The target is a DNA-binding helix-turn-helix protein.

Target sequence: MSDFRIKDEQLKELGDYLKKVRESKDYSYGQVAAYTNLNKKEIFMLENGQKKKPNPFYLKALSAFYKIDLSKLYKIIGYMDNEGEMSDEIEDYKIDDEMLNLLKLLDVKSQKNILNEMVEKIEYIKLKNGDYKEAEALIQKTKEKIDEL

Starting binder sequence: SEEEELEEEEATLEAMNRDNVIRMVLGLVFMDIYKKRGDTRRYNIALQKWKKASSNVDLIEEFLAEVRAELAALQ

Structure prediction before any mutation:
Amino acid sequence: MSDFRIKDEQLKELGDYLKKVRESKDYSYGQVAAYTNLNKKEIFMLENGQKKKPNPFYLKALSAFYKIDLSKLYKIIGYMDNEGEMSDEIEDYKIDDEMLNLLKLLDVKSQKNILNEMVEKIEYIKLKNGDYKEAEALIQKTKEKIDEL
Amino acid sequence: SEEEELEEEEATLEAMNRDNVIRMVLGLVFMDIYKKRGDTRRYNIALQKWKKASSNVDLIEEFLAEVRAELAALQ
Repeated sequence: MSDFRIKDEQLKELGDYLKKVRESKDYSYGQVAAYTNLNKKEIFMLENGQKKKPNPFYLKALSAFYKIDLSKLYKIIGYMDNEGEMSDEIEDYKIDDEMLNLLKLLDVKSQKNILNEMVEKIEYIKLKNGDYKEAEALIQKTKEKIDEL
Repeated sequence: SEEEELEEEEATLEAMNRDNVIRMVLGLVFMDIYKKRGDTRRYNIALQKWKKASSNVDLIEEFLAEVRAELAALQ
């Protein structure tokens, strides 16, 4: 009747939590992969919310390695019953995600054009204000990555 | 098939790459906004978002090279 489908925000919450745990323990993806015998690429994709049906055995292995509560991981994505704890936390940068989603409504060529215009405007502002040198490396790398799209 | 799975992974990684490049640009935008406001805390958050997105792009390029090599080997 209804298909079980994990919402993108649940996948993001799971991924963000796992990433926070890994980084707090100062582990690389390679170290986690080596210790758990899991695939490094799969761990990366899981942390970024890109595994639409997270493998419960991956979560079990990660929870065992990190020594964190497996039931918490399952509750985040609905593999286990979750009785309504909500984070009322308001993050100052949630608007970034809304802007990302708006840009993704456009085709890739239009996204690329708009991104270039945004970076060029920032570059102009920094040059006008005399602040360019401190931002130069960030701006140039960002331009490079836009061009490679 | 193995080829179909790799092609899906490639497409996913490419989409993730575009997302992270967008986040790099937004990081620069918000760094500028918060610097103008004198909001050092939010400026540093935007900088960290830029760094995280930049690091993700570097890693995604590595994974794309691996997936594309595997696809070429199936020719």

All structures and effects on binding described here come from computation, not from experiment.

## Mutant 1

Say we engineer M31S, K36V and V67Q into the binder. Is a gain, a loss or no real change in binding predicted? A loss. The binder's M31 rests against target L138, and serine gives up that contact. V36 loses a faint touch on target I125, while Q67 adds a hydrogen bond to target K41. Lost hydrophobic packing may outweigh the new bond.

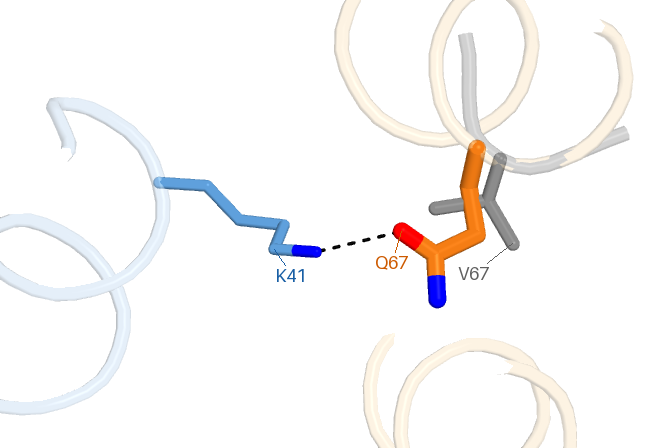
V67Q beside target K41, with the old side chain in gray, the new one in orange and target residues in blue. Each close-up shows one of several predicted models, with close polar atoms joined by dashes; the text goes by what most predictions agree on, which may be fewer bonds.

## Mutant 2

Are E9H, F30L and E61Q predicted to strengthen or weaken binding? Neither; it stays about the same. The binder shifts and loses salt bridges from E9 to target K41 and from E61 to target K145. Each glutamate also sits near a target acid, so relief from repulsion may compensate. L30 only grazes target D96, whereas phenylalanine lies against I95, D96 and M99.

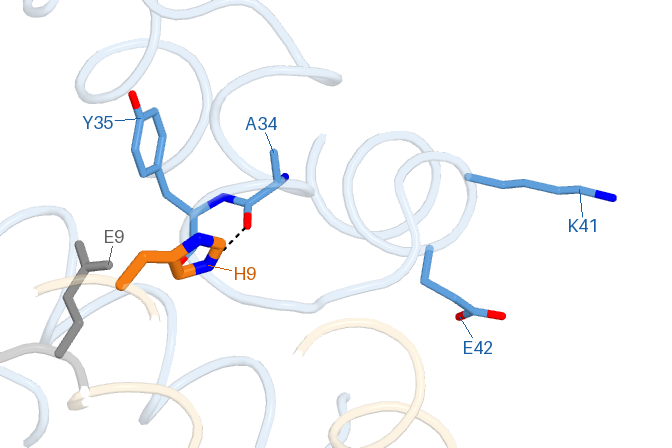
E9H with target Y35, K41 and E42.

## Mutant 3

How does the R18Q, L28R, K36L mutant stack up against the baseline, the best design so far, on predicted binding? Far behind it. No reliable pose emerges, so only the old contacts offer clues. The binder's R18 lies against target V108 and L149, and L28 nestles among target V119, L138, I139 and T142. Forcing a charge into that largely hydrophobic pocket is a plausible cause.

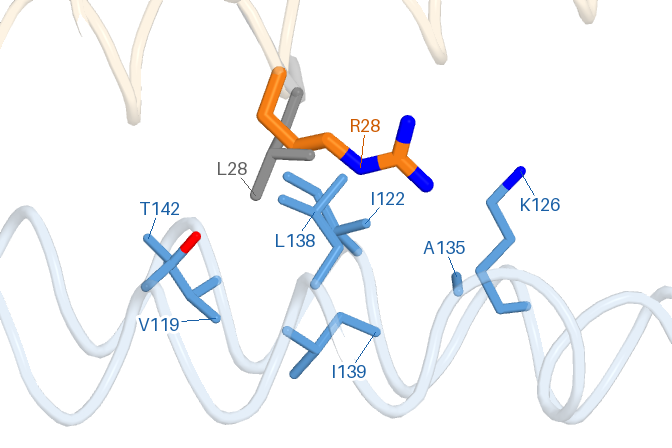
L28R with target V119, L138, I139 and T142.

## Mutant 4

Suppose we introduce R42L, K49L and S54R. Does predicted binding rise, fall or hold? It falls sharply. In the binder's second helix, L49 cannot keep lysine's salt bridge to target D96. R54 replaces a hydrogen bond to target K141 with a positive charge beside it, and binder D58 switches its salt bridge from K141 to K145. The charges appear less well matched. Position 42 makes no lasting contact either way.

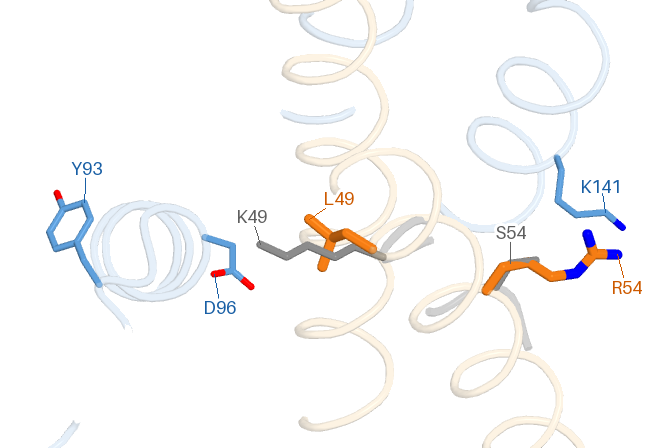
K49L and S54R with target Y93, D96 and K141.

## Mutant 5

Should M24I, F30M and E61Q strengthen or weaken modelled binding? They weaken it greatly, leaving no dependable pose. The binder's M24 lies along target K141, T142 and K145, where a shorter, branched isoleucine may fit poorly. E61Q appears in mutant 2 without an overall penalty, so suspicion falls more on M24I or F30M.

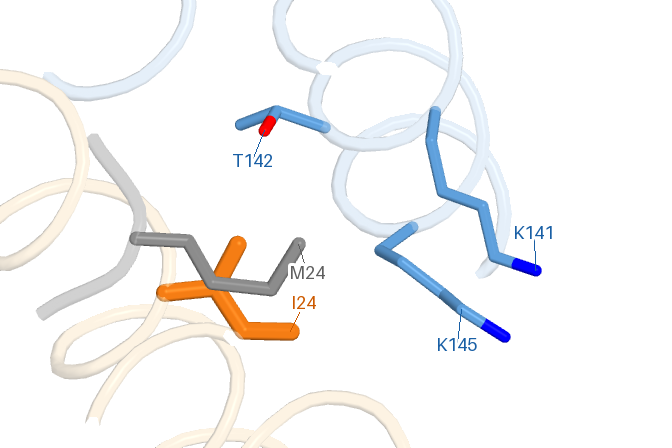
M24I with target K141, T142 and K145.

## Mutant 6

Where does L26W, K49F, N56V stand against the baseline on predicted binding? Roughly level. In a shifted pose, the binder's W26 keeps leucine's contact with target M99 and reaches M118, while V56 makes no lasting contact. Salt bridges from binder K49 to target D96 and binder R23 to target D97 disappear. The larger ring may offset them; neither seems indispensable.

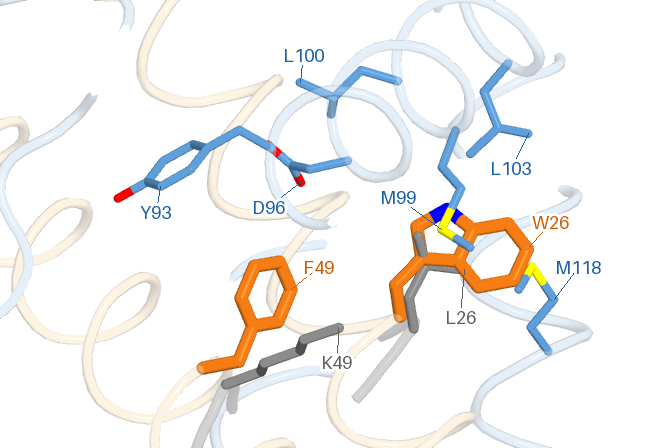
L26W and K49F with target D96, M99 and M118.

## Mutant 7

Say the binder receives R18L, R23M and R42K. Is that a predicted gain, a loss or no real change? A loss. The pose moves, and L18 keeps target L149 while exchanging V108 for Q111. M23 gives up arginine's salt bridge to target D97 and finds no replacement, which may explain the decline. Position 42 stays out of steady contact.

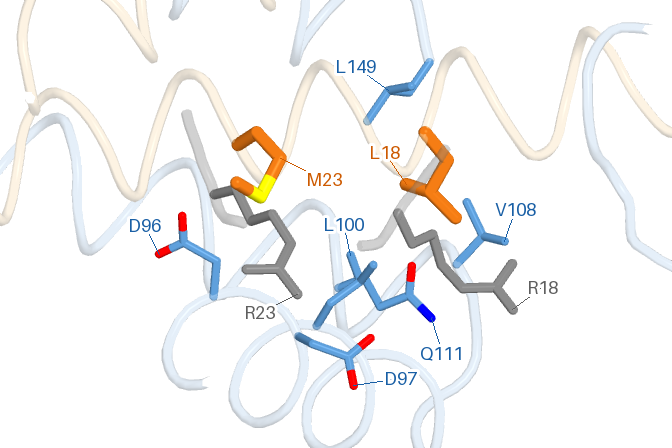
R18L and R23M with target D97, V108, Q111 and L149.

## Mutant 8

Are E9D, R41F and K49P expected to strengthen or weaken binding? To weaken it considerably. The binder's D9 keeps the salt bridge to target K41 and adds one to K51, while F41 finds no steady partner. P49 loses the bridge to target D96, and binder K35 loses its bridge to target D131. Proline may also distort the second helix, since it lacks a backbone hydrogen-bond donor.

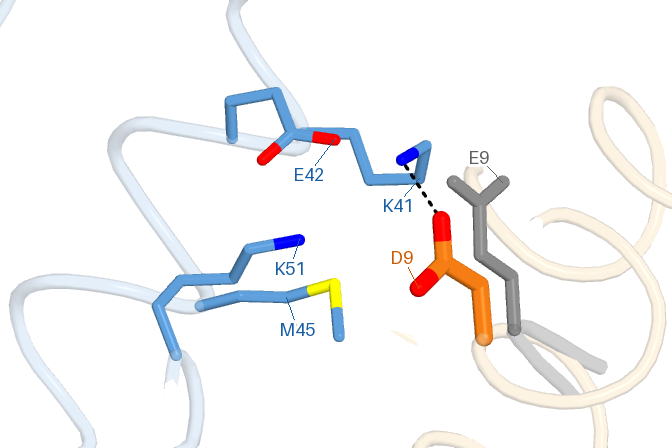
E9D with target K41, E42, M45 and K51.

## Mutant 9

How does F30L, K35W, S54A compare with the baseline on predicted binding? It falls behind. The binder's W35 touches and hydrogen-bonds to target D131, but forfeits lysine's salt bridges to D131 and E134. A54 cannot hydrogen-bond to target K141, and L30 again only grazes D96. Since mutant 2 carries F30L and stays level, the lost polar pairings are likelier causes.

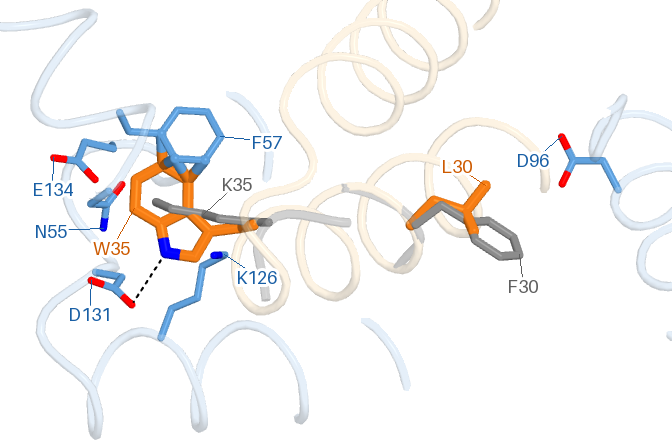
K35W and F30L with target D96, K126, D131 and E134, the old binder overlaid on the new pose.

## Mutant 10

Suppose we make I22M, S55A and I60A. Gain, loss or no real change in predicted binding? A gain, and this becomes the baseline. In the first helix, M22 keeps isoleucine's contacts with target L100, L103 and L115 and extends to Q111. Binder R23 and L26 also settle against target L100. Flexible methionine may fill this site better, though the substitutions are not tested separately. A55 has no steady contact, and A60 lets go of target F44.

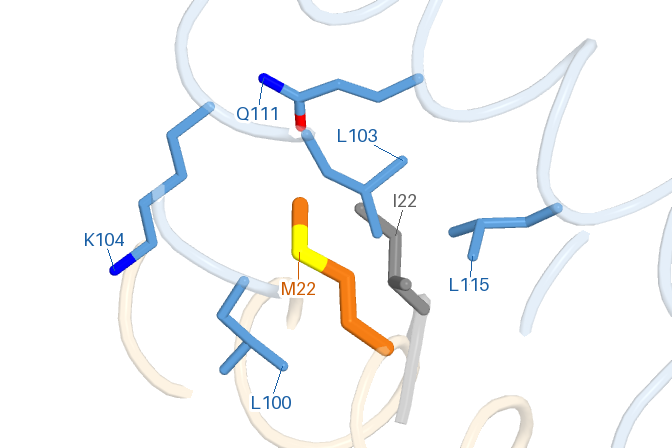
I22M with target L100, L103, Q111 and L115.

## Mutant 11

Are A15S, N17L and N56R predicted to strengthen or weaken binding? Neither; it stays about the same. The binder's L17 only brushes target L149, as asparagine does, and positions 15 and 56 make no lasting contact before or after. Apart from binder L26 leaving target L100, little changes.

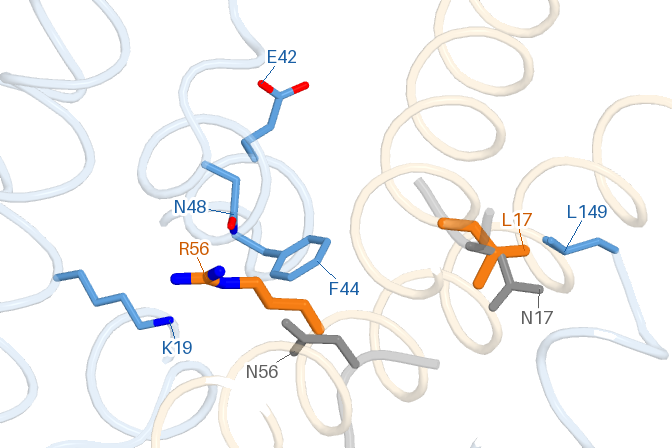
N56R and N17L with target F44, N48 and L149.

## Mutant 12

How does E9N, L28T, D58N measure up to the baseline on predicted binding? Far behind it. Of the target pocket around binder L28, threonine retains only T142, losing V119, L138 and I139. N58 loses the salt bridge to target K141, and binder S54 loses its hydrogen bond there as the pose shifts. Position 9 has no steady partner in either design. An underfilled pocket and a released lysine could both contribute.

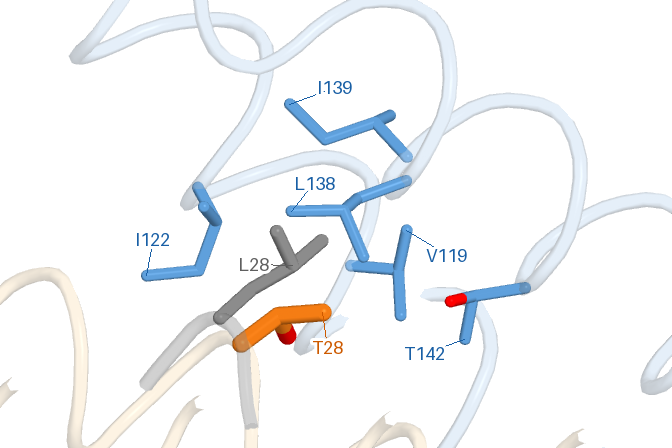
L28T with target V119, L138, I139 and T142.

## Mutant 13

Say we build in M16T, R18N and K52Q. Does predicted binding rise, fall or hold? It holds about steady. The binder's N18 leaves target V108 but keeps L149 and hydrogen-bonds to Q111, apparently an even exchange. Positions 16 and 52 have little contact to lose in this baseline.

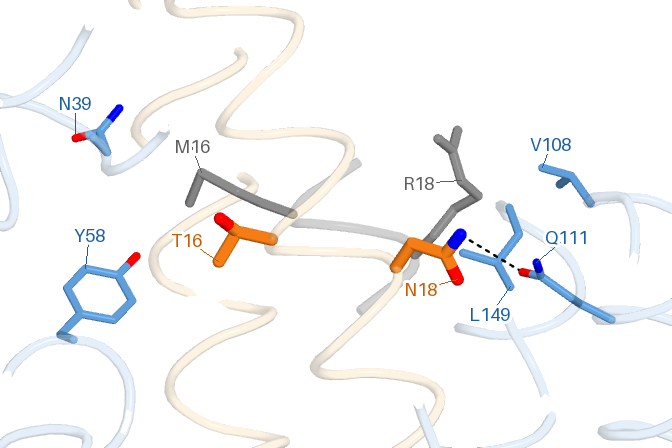
M16T and R18N with target V108, Q111 and L149.

## Mutant 14

Should R23A, F30W and E61D strengthen or weaken modelled binding? They weaken it. The binder's A23 loses the salt bridge to target D97 and most of its contact with L100. W30 trades target M99 for I95 and a hydrogen bond to D96. The shorter D61 still pairs with target K145 but no longer rests along it. As in mutant 7, removing R23 may be part of the cost.

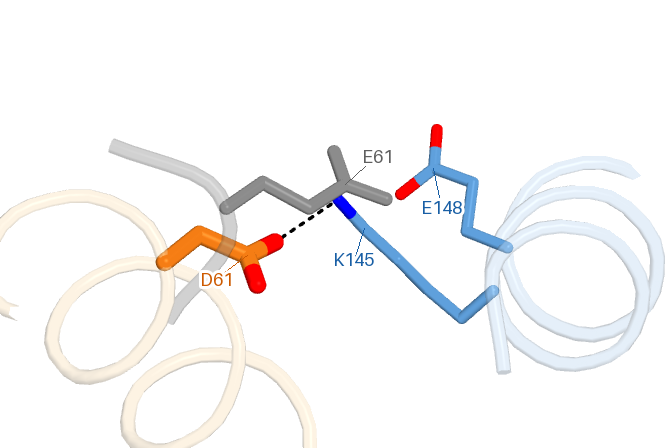
E61D with target K145 and E148.

## Mutant 15

Where does N17L, K51F, N56R stand against the baseline on predicted binding? Ahead of it, so it becomes the new baseline. The pose shifts, and binder R56, in place of an unengaged asparagine, reaches a target loop. It hydrogen-bonds to the backbone of G78 and Y79, lies against Y79 and M80, and forms a salt bridge with D81. Binder L17 settles on target L149, while binder E8 and E9 meet target F57.

Mutant 11 also carries N17L and N56R without a gain, but has A15S instead of K51F. Neither S15 nor F51 steadily touches the target, so the contacts do not explain why the poses differ.

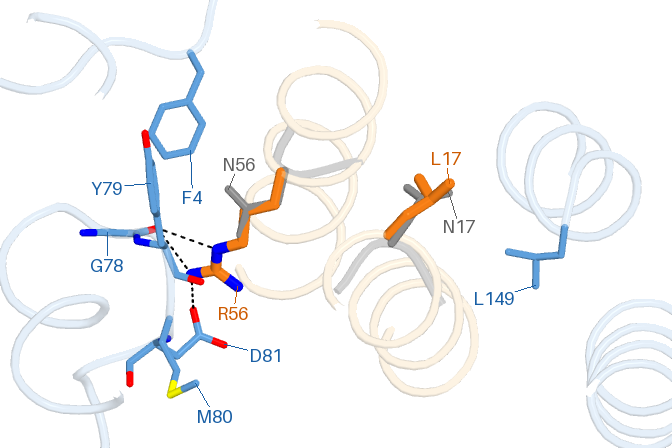
N56R and N17L with target G78, Y79, M80, D81 and L149, the old binder overlaid on the new pose.

## Mutant 16

Suppose the binder takes L28N, D32N and E62T. Is a gain, a loss or no real change in binding predicted? A loss. N28 hydrogen-bonds to target T142 but abandons V119, L138 and I139. N32 moves from target I122 to K126, and T62 loses glutamate's contacts with target M1, S2 and K53. The pose shifts too. A hydrogen bond seems a poor substitute for filling the pocket.

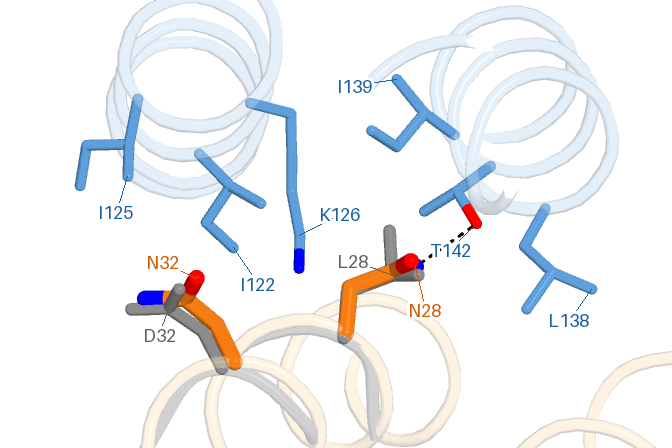
L28N and D32N with target I122, K126, L138, I139 and T142.

## Mutant 17

Are I45N, Q48N and A60I predicted to strengthen or weaken binding? To strengthen it, and all are kept, with A60I restoring the original isoleucine. The binder's N45 has less contact with target E89 than isoleucine does, and positions 48 and 60 have no steady partner. Binder R42 newly rests against target D88, but the contacts do not clearly account for the gain.

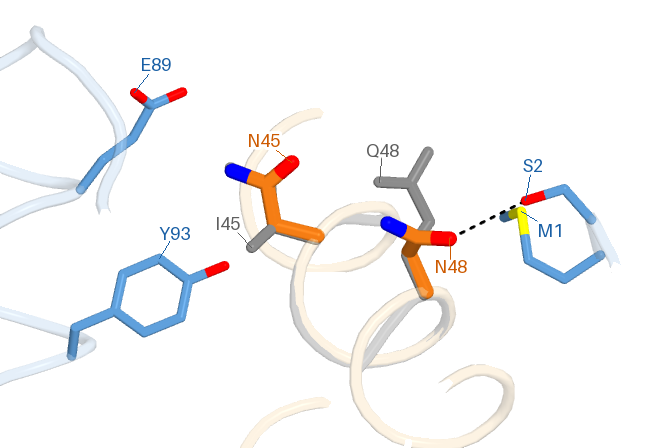
I45N and Q48N with target E89 and Y93.

## What the predictions favor

Mutant 17 is the best design overall, with a confidently modelled interface and predicted binding far better than at the start. It carries N17L, I22M, I45N, Q48N, K51F, S55A and N56R.

Final binder sequence: SEEEELEEEEATLEAMLRDNVMRMVLGLVFMDIYKKRGDTRRYNNALNKWFKASARVDLIEEFLAEVRAELAALQ

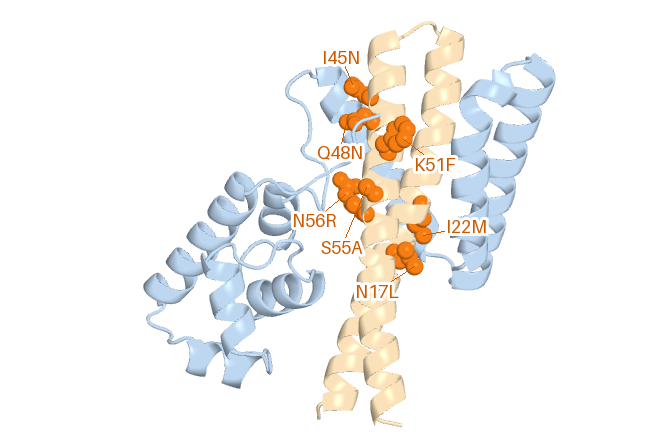
The final complex, with the target in pale blue, the binder in pale orange and side chains that differ from the start as orange spheres.

The predictions favor a hydrophobic face on the binder's first helix. Keep leucine at 28 for the target pocket of V119, L138, I139 and T142; every mutant with a polar or charged replacement falls behind. Methionine suits position 22, against target L100, L103 and L115. Binder V21, M24, V25, L26 and M31 complete this face, supported by W50 from the second helix.

Around that core, the favored side chains complement the target's charges. Binder R23, K35 and K49 pair with target D97, E134 and D96, while binder S54 and D58 hold target K141. Arginine at 56 suits the target's G78 to D81 loop when the pose brings it within reach. Binder position 18 appears more forgiving, accepting asparagine as well as arginine.

Avoid polar residues in the hydrophobic core, a positive charge beside target K141 and proline within a helix. Because the substitutions come in groups, these preferences are inferences, and they are best supported where several mutants agree.